The target is Type I restriction endonuclease subunit M from Methylophilaceae.

Target sequence: MITATLKEHCDAHQLNITPFIDQYAYKQWGELSLDDIAANNDELNEVAGHVLGKYNLPTGEDIYIETSWSDVERYTVVMFCGER

Starting binder: MSELARRARAVGERVAAEHGLELPPPDGDADPPPDPDDLVPPGYPWLIPDADGDISYAIFRARRADDPDDVVMLRRAIDADGVVDPDSVRVVEP

All structures and effects on binding described here are computed predictions, not measurements.

What happens when the binder's loops receive Pro32Gln/Pro94Tyr? This step is predicted to be very harmful. Binder Pro94 originally rests against target Tyr26, while Pro32 has no lasting partner. The variant cannot be placed reliably on the target, so its contacts offer no explanation.

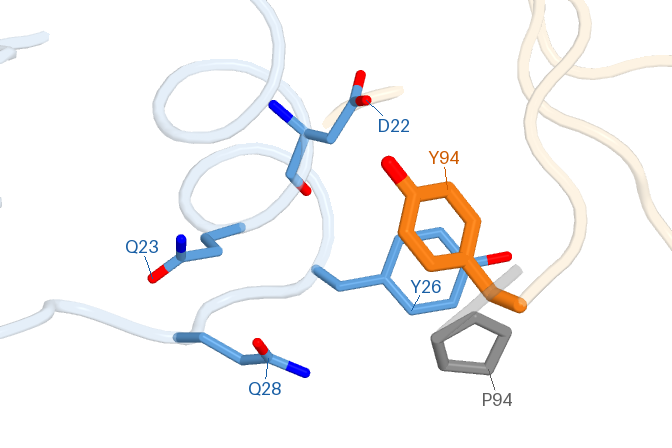
Pro94Tyr near target Tyr26 and Gln28, with the old side chain gray, the new one orange and target residues blue. Here and below, any dashes link polar atoms that lie close in one sampled model; the description keeps to bonds found in a majority of the models.

How does the starting design take the loop swaps Leu39Ala/Glu93Arg? They are computed to be strongly unfavorable, with no dependable bound arrangement. Binder Leu39 lies against target Tyr24, whereas Glu93 only grazes target Tyr26. Alanine may leave too little nonpolar surface, though the arginine could also contribute.

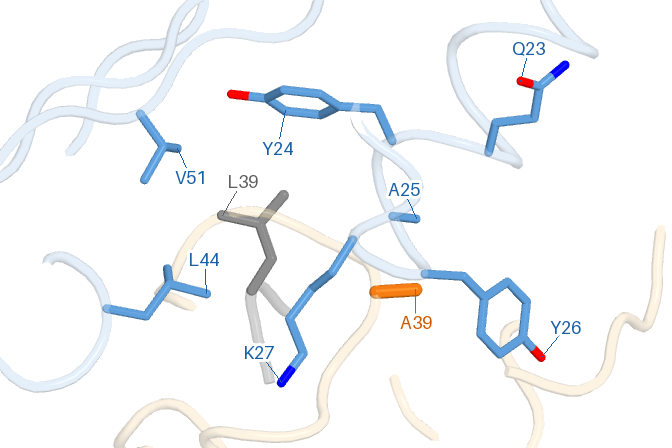
Leu39Ala overlaid on the earlier pose, near target Tyr24 and Ala25.

What about Asp31Asn/Asp50Ile, which removes negative charge from the loops? The pair is predicted to be helpful and becomes the current lead. Binder Asn31 gains contact with target Glu73, which an aspartate might repel. Ile50 gives up a salt bridge to target Lys7 but still leans on that residue, so the charge pair appears dispensable.

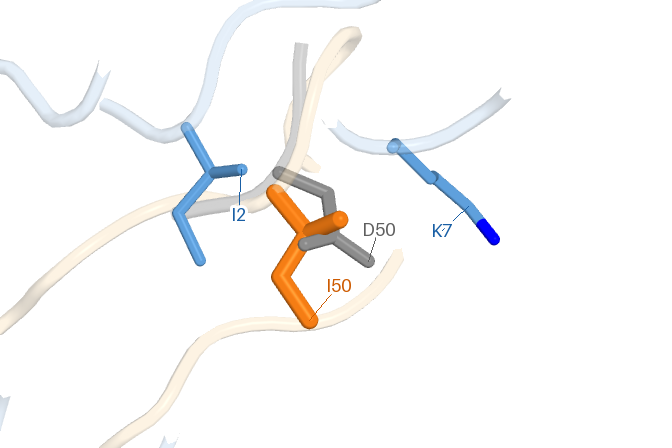
Asp50Ile beside target Ile2 and Lys7.

Where does Pro41Val/Arg76Phe/Pro94Tyr take the design? The step is computed to be strongly favorable, and all three swaps carry forward. Binder Tyr94 keeps proline's contact with target Tyr26, Val41 loosens contact with target Arg74, and Phe76, in strand 3, has no steady partner. Elsewhere, binder Asn31 gains a hydrogen bond to the backbone of target Ser70, and Ala51 meets target Lys7. No single swap can take the credit.

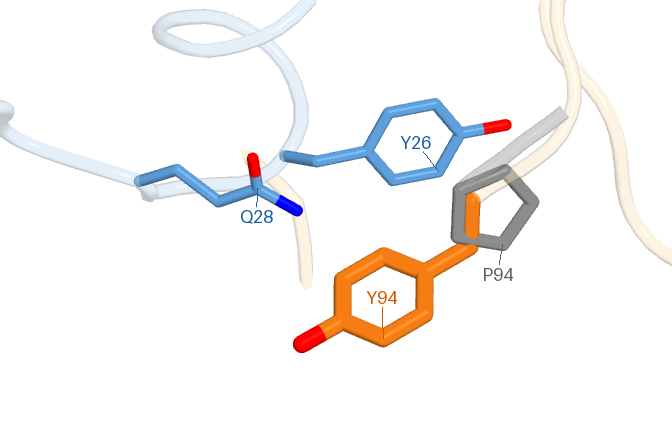
Pro94Tyr beside target Tyr26 and Gln28.

What does Pro36Lys/Trp46Tyr do? It is predicted to be harmful. In binder strand 1, Trp46 covers target Ile21, Tyr24, Ala25 and Thr76. Tyrosine hydrogen-bonds to target Thr67 and Thr76 but loses the helix contacts, plausibly because its ring is smaller. Binder position 36 keeps its backbone bond to target Lys27.

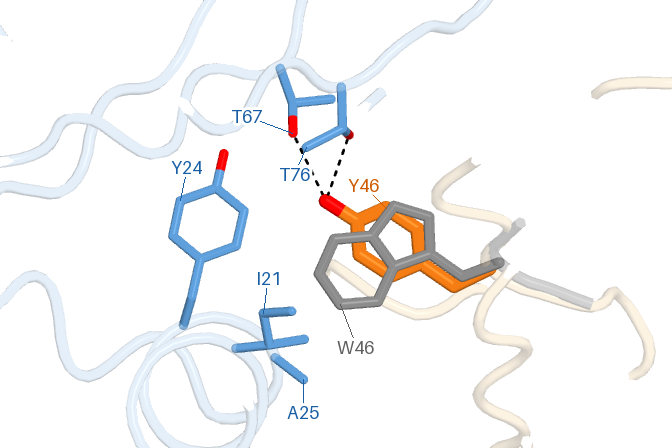
Trp46Tyr among target Ile21, Tyr24, Ala25, Thr67 and Thr76.

How do the loop swaps Ala30Glu/Pro32Gln/Asp54Thr fare? Together they are computed to be unfavorable. Binder Gln32 gains a backbone hydrogen bond to target Arg74, which Glu30 only brushes, and Thr54 stays unengaged. Binder Asn31 loses its bond to target Ser70 and Tyr57 leaves target Ile21, losses that may outweigh the gains.

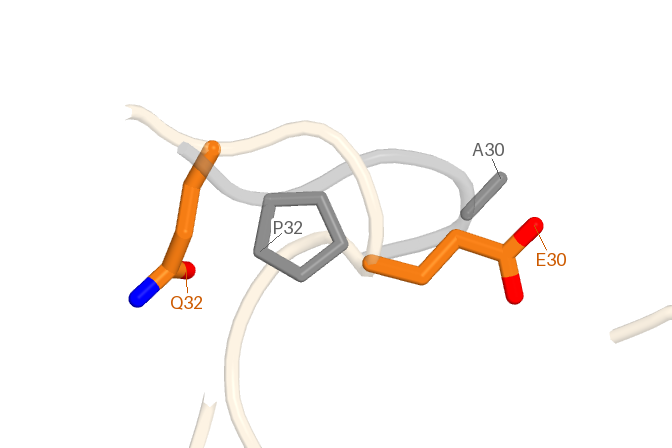
Pro32Gln and Ala30Glu, with no target residue near enough to draw.

What follows from Asp38Asn/Pro45Gly/Ile59Glu? The combination is predicted to be very harmful and yields no trustworthy complex. All three original binder residues only skim the target. Glutamate in strand 2 could bring charge beside nonpolar target Ile21, and glycine could loosen a loop, but both ideas are conjecture.

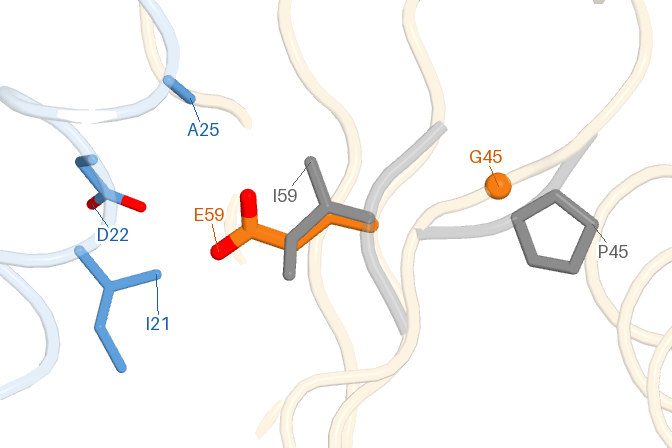
Ile59Glu and Pro45Gly overlaid on the earlier pose, with target Ile21, Asp22 and Ala25.

Does Pro32Gln/Tyr44Phe make a difference? It is computed to be strongly unfavorable, leaving the binder's placement uncertain. In the current lead, Pro32 scarcely reaches target Arg74 and Tyr44 has no steady partner, so these loop contacts do not explain the loss.

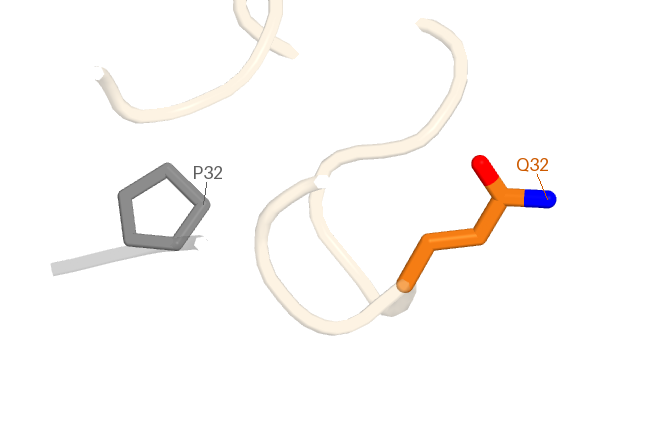
Pro32Gln overlaid on the earlier pose, with no target residue within drawing range.

What comes of Asp38Leu/Leu39Tyr/Val71Thr? This step is predicted to be very harmful, and no reliable pose emerges. Binder Leu39 sits against target Tyr24 and Ala25 in the current lead, while Asp38 and Val71 are peripheral. A bulkier ring may suit that spot poorly, although its effect is not isolated.

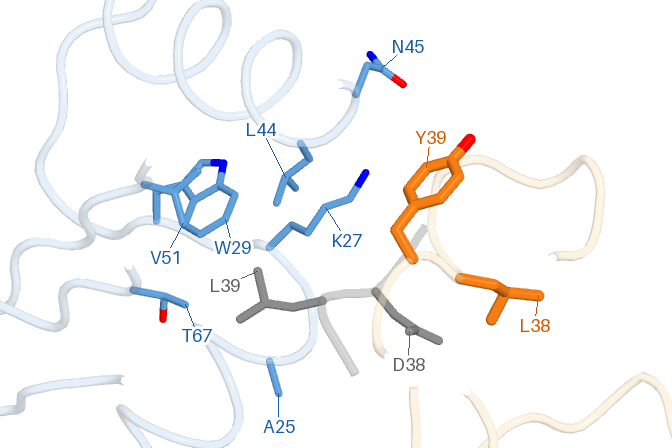
Leu39Tyr and Asp38Leu overlaid on the earlier pose, near target Ala25, Lys27 and Trp29.

And if the swaps are Leu39Tyr/Val72Lys/Val92Arg? The result is computed to be strongly unfavorable. Binder Tyr39 hydrogen-bonds to target Tyr24 and Thr67, Arg92 in strand 4 forms a salt bridge with target Asp22, and Lys72 has no steady contact. Yet binder positions 73 and 92 lose their backbone bonds to target Tyr26, suggesting that new polar contacts need not compensate for a disturbed fit.

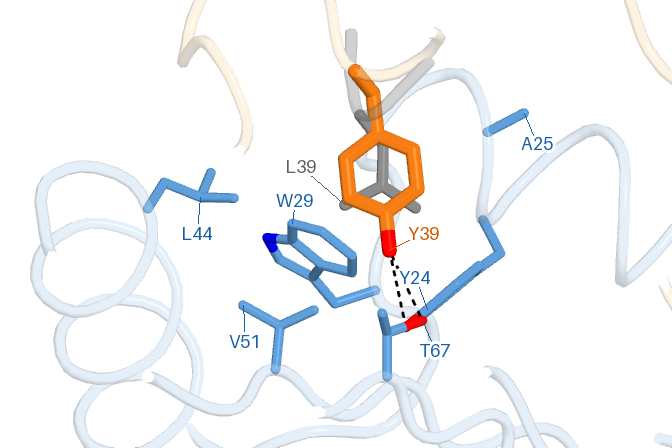
Leu39Tyr among target Tyr24, Leu44, Val51 and Thr67.

How do strands 2 and 3 respond to Tyr57Leu/Arg75Leu? The pair is predicted to be very harmful. Binder Tyr57 spans target Ile2, Thr18 and Ile21, whereas leucine just brushes the last of these. Binder Leu75 still meets target Thr18 but cannot keep the salt bridge to target Asp22. Either loss could matter.

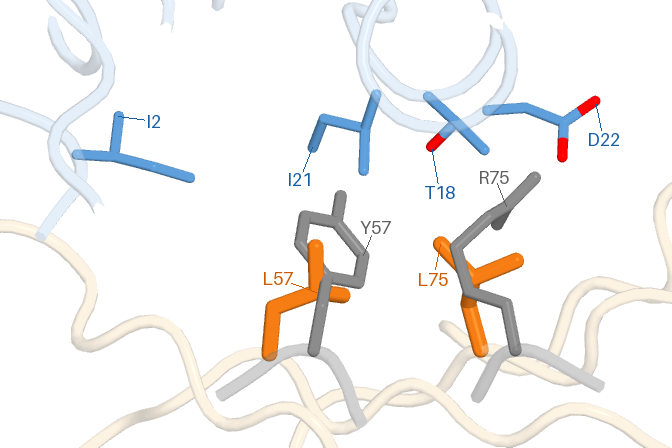
Tyr57Leu and Arg75Leu with target Ile2, Thr18, Ile21 and Asp22.

What is the effect of Asn31Asp/Ala51Pro? It is computed to be strongly unfavorable, without a credible bound structure. Binder Ala51 shares a backbone hydrogen bond with target Ile2, which proline, lacking an amide hydrogen, may disrupt. Binder Asp31 also returns negative charge to a position near target Glu73.

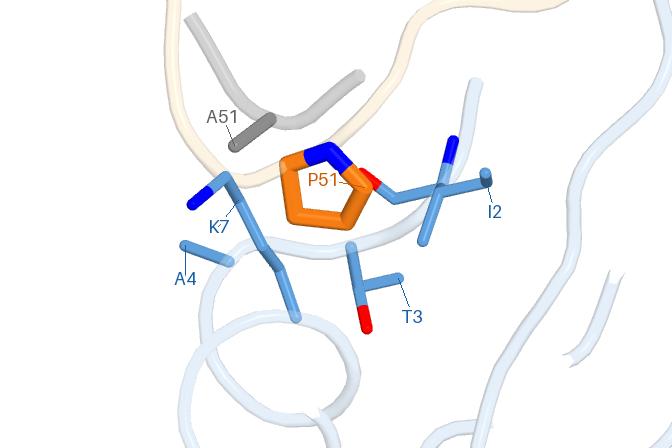
Ala51Pro overlaid on the earlier pose, near target Ile2, Ala4 and Lys7.

What about the neighboring loop swaps Asp38Gln/Leu39Asp? They are predicted to be very harmful, and the binder finds no convincing position. Aspartate seems ill suited to leucine's place against target Tyr24 and Ala25. Smaller, aromatic and charged replacements for binder Leu39 all accompany large losses, though always alongside other swaps.

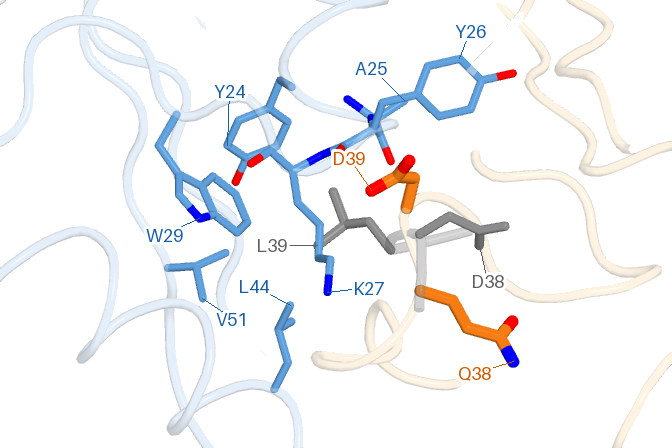
Leu39Asp and Asp38Gln overlaid on the earlier pose, near target Tyr24, Ala25 and Lys27.

What happens when prolines turn aromatic in Pro32Trp/Pro49Tyr? The change is computed to be strongly unfavorable, with no secure placement. Binder Pro32 is marginal, but Pro49 in strand 1 touches target Met1 and pairs its backbone with target Ile2. Its ring may hold the shape that pairing needs.

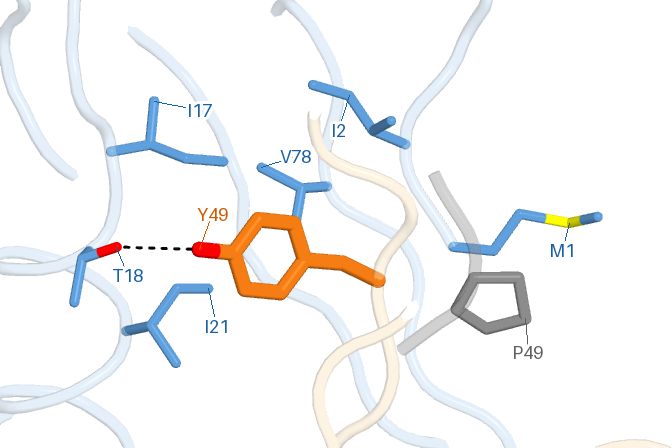
Pro49Tyr near target Met1, Ile2 and Ile21.

How does Asn31Glu/Ile50Thr compare with the current lead? It is predicted to be harmful. Binder Glu31 forms a salt bridge with target Arg74 but abandons target Ser70, Val72 and Glu73. Binder Thr50 retains target Lys7 and adds target Ile2. The trade at position 31 may be poor, or threonine's polarity may carry a cost.

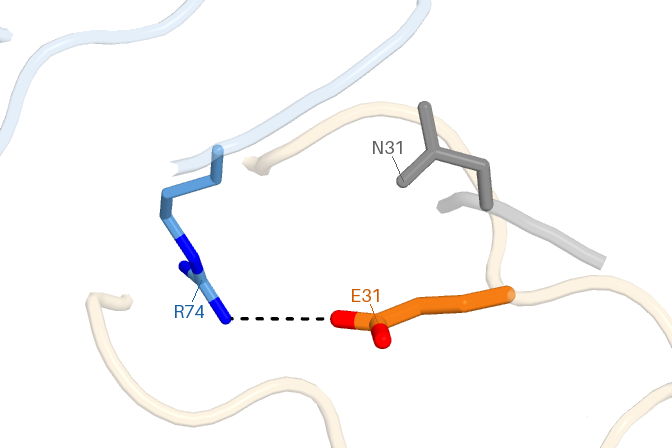
Asn31Glu beside target Arg74, with the old binder overlaid on the new pose.

What does Asn31Asp/Asp37Glu/Tyr94His change? It is predicted to be harmless but no better, so the current lead stays. Binder Asp31 loses asparagine's contacts, while Glu37 and His94 gain backbone hydrogen bonds to target Lys27 and Tyr26, respectively, perhaps compensating. Aspartate's tolerance here casts more suspicion on Ala51Pro in the earlier pair.

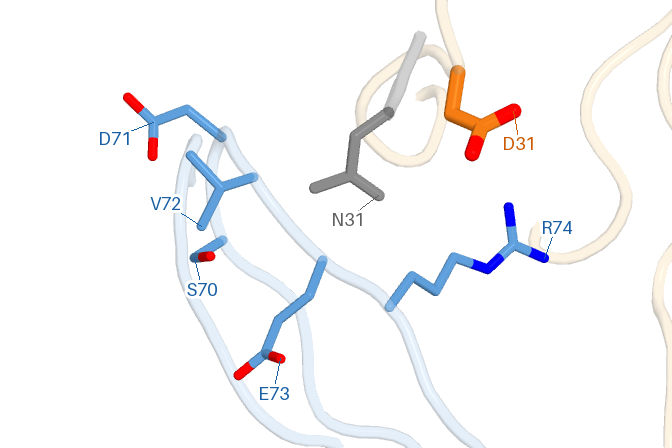
Asn31Asp near target Ser70, Val72 and Glu73.

What results from Ala5Ser/Pro32Gln? This step is computed to be favorable and becomes the current lead. Binder Ser5, in helix 1, makes no steady target contact. Gln32 hydrogen-bonds to the backbones of target Val47 and Ser70, while binder Asn31 shifts from target Ser70 to target Arg74. Pro32Gln also appears in three unfavorable steps, so any benefit seems to depend on context.

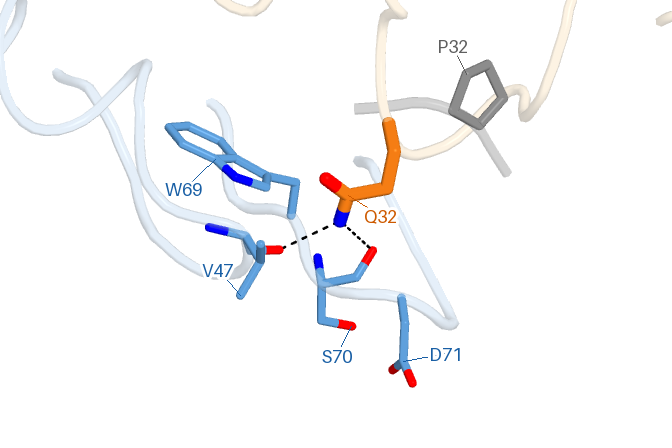
Pro32Gln among target Val47, Trp69 and Ser70.

How does Gln32Arg/Trp46Leu fare? It is predicted to be harmful. Binder Arg32 loses glutamine's hydrogen bonds, and Leu46 keeps target Ala25 and Thr76 but misses target Ile21 and Tyr24. As with tyrosine, the smaller side chain covers less of the helix, though either swap may be responsible.

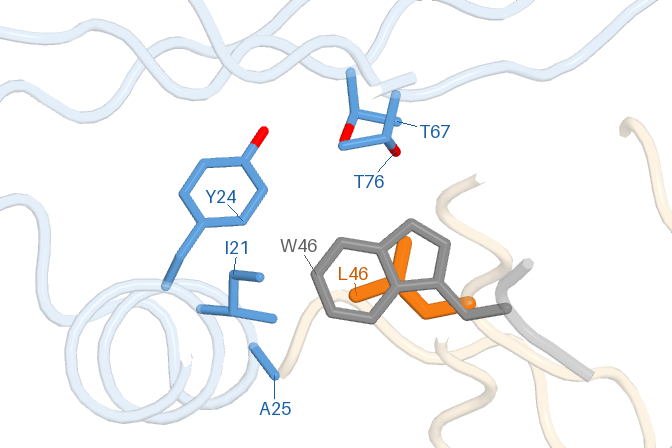
Trp46Leu among target Ile21, Tyr24, Ala25 and Thr76.

The best design overall carries Ala5Ser/Asp31Asn/Pro32Gln/Pro41Val/Asp50Ile/Arg76Phe/Pro94Tyr and is computed to be far more favorable than the start.

Final binder: MSELSRRARAVGERVAAEHGLELPPPDGDANQPPDPDDLVVPGYPWLIPIADGDISYAIFRARRADDPDDVVMLRFAIDADGVVDPDSVRVVEY

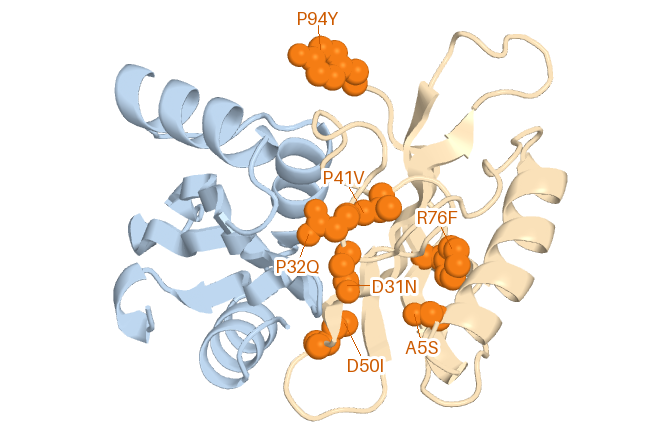
The final complex, with the target pale blue, the binder pale orange and side chains that differ from the start as orange spheres.

For this target, the predictions favor broad nonpolar coverage of its helix around Ile21, Tyr24 and Ala25, supplied by binder Leu39 and the large aromatics Trp46 and Tyr57. They also favor keeping binder Arg75 opposite target Asp22, along with backbone hydrogen bonds from binder Pro49 and Ala51 to target Ile2 and from binder Met73 and Val92 to target Tyr26. Neutral amides at binder positions 31 and 32 can engage the target's backbone in a suitable context, and position 50 accepts a nonpolar side chain.

Since the swaps come in groups, each preference is an inference. The predictions argue against shrinking binder Trp46 or Tyr57, replacing Leu39, putting proline at position 51, or trading established hydrogen bonds for a new salt bridge.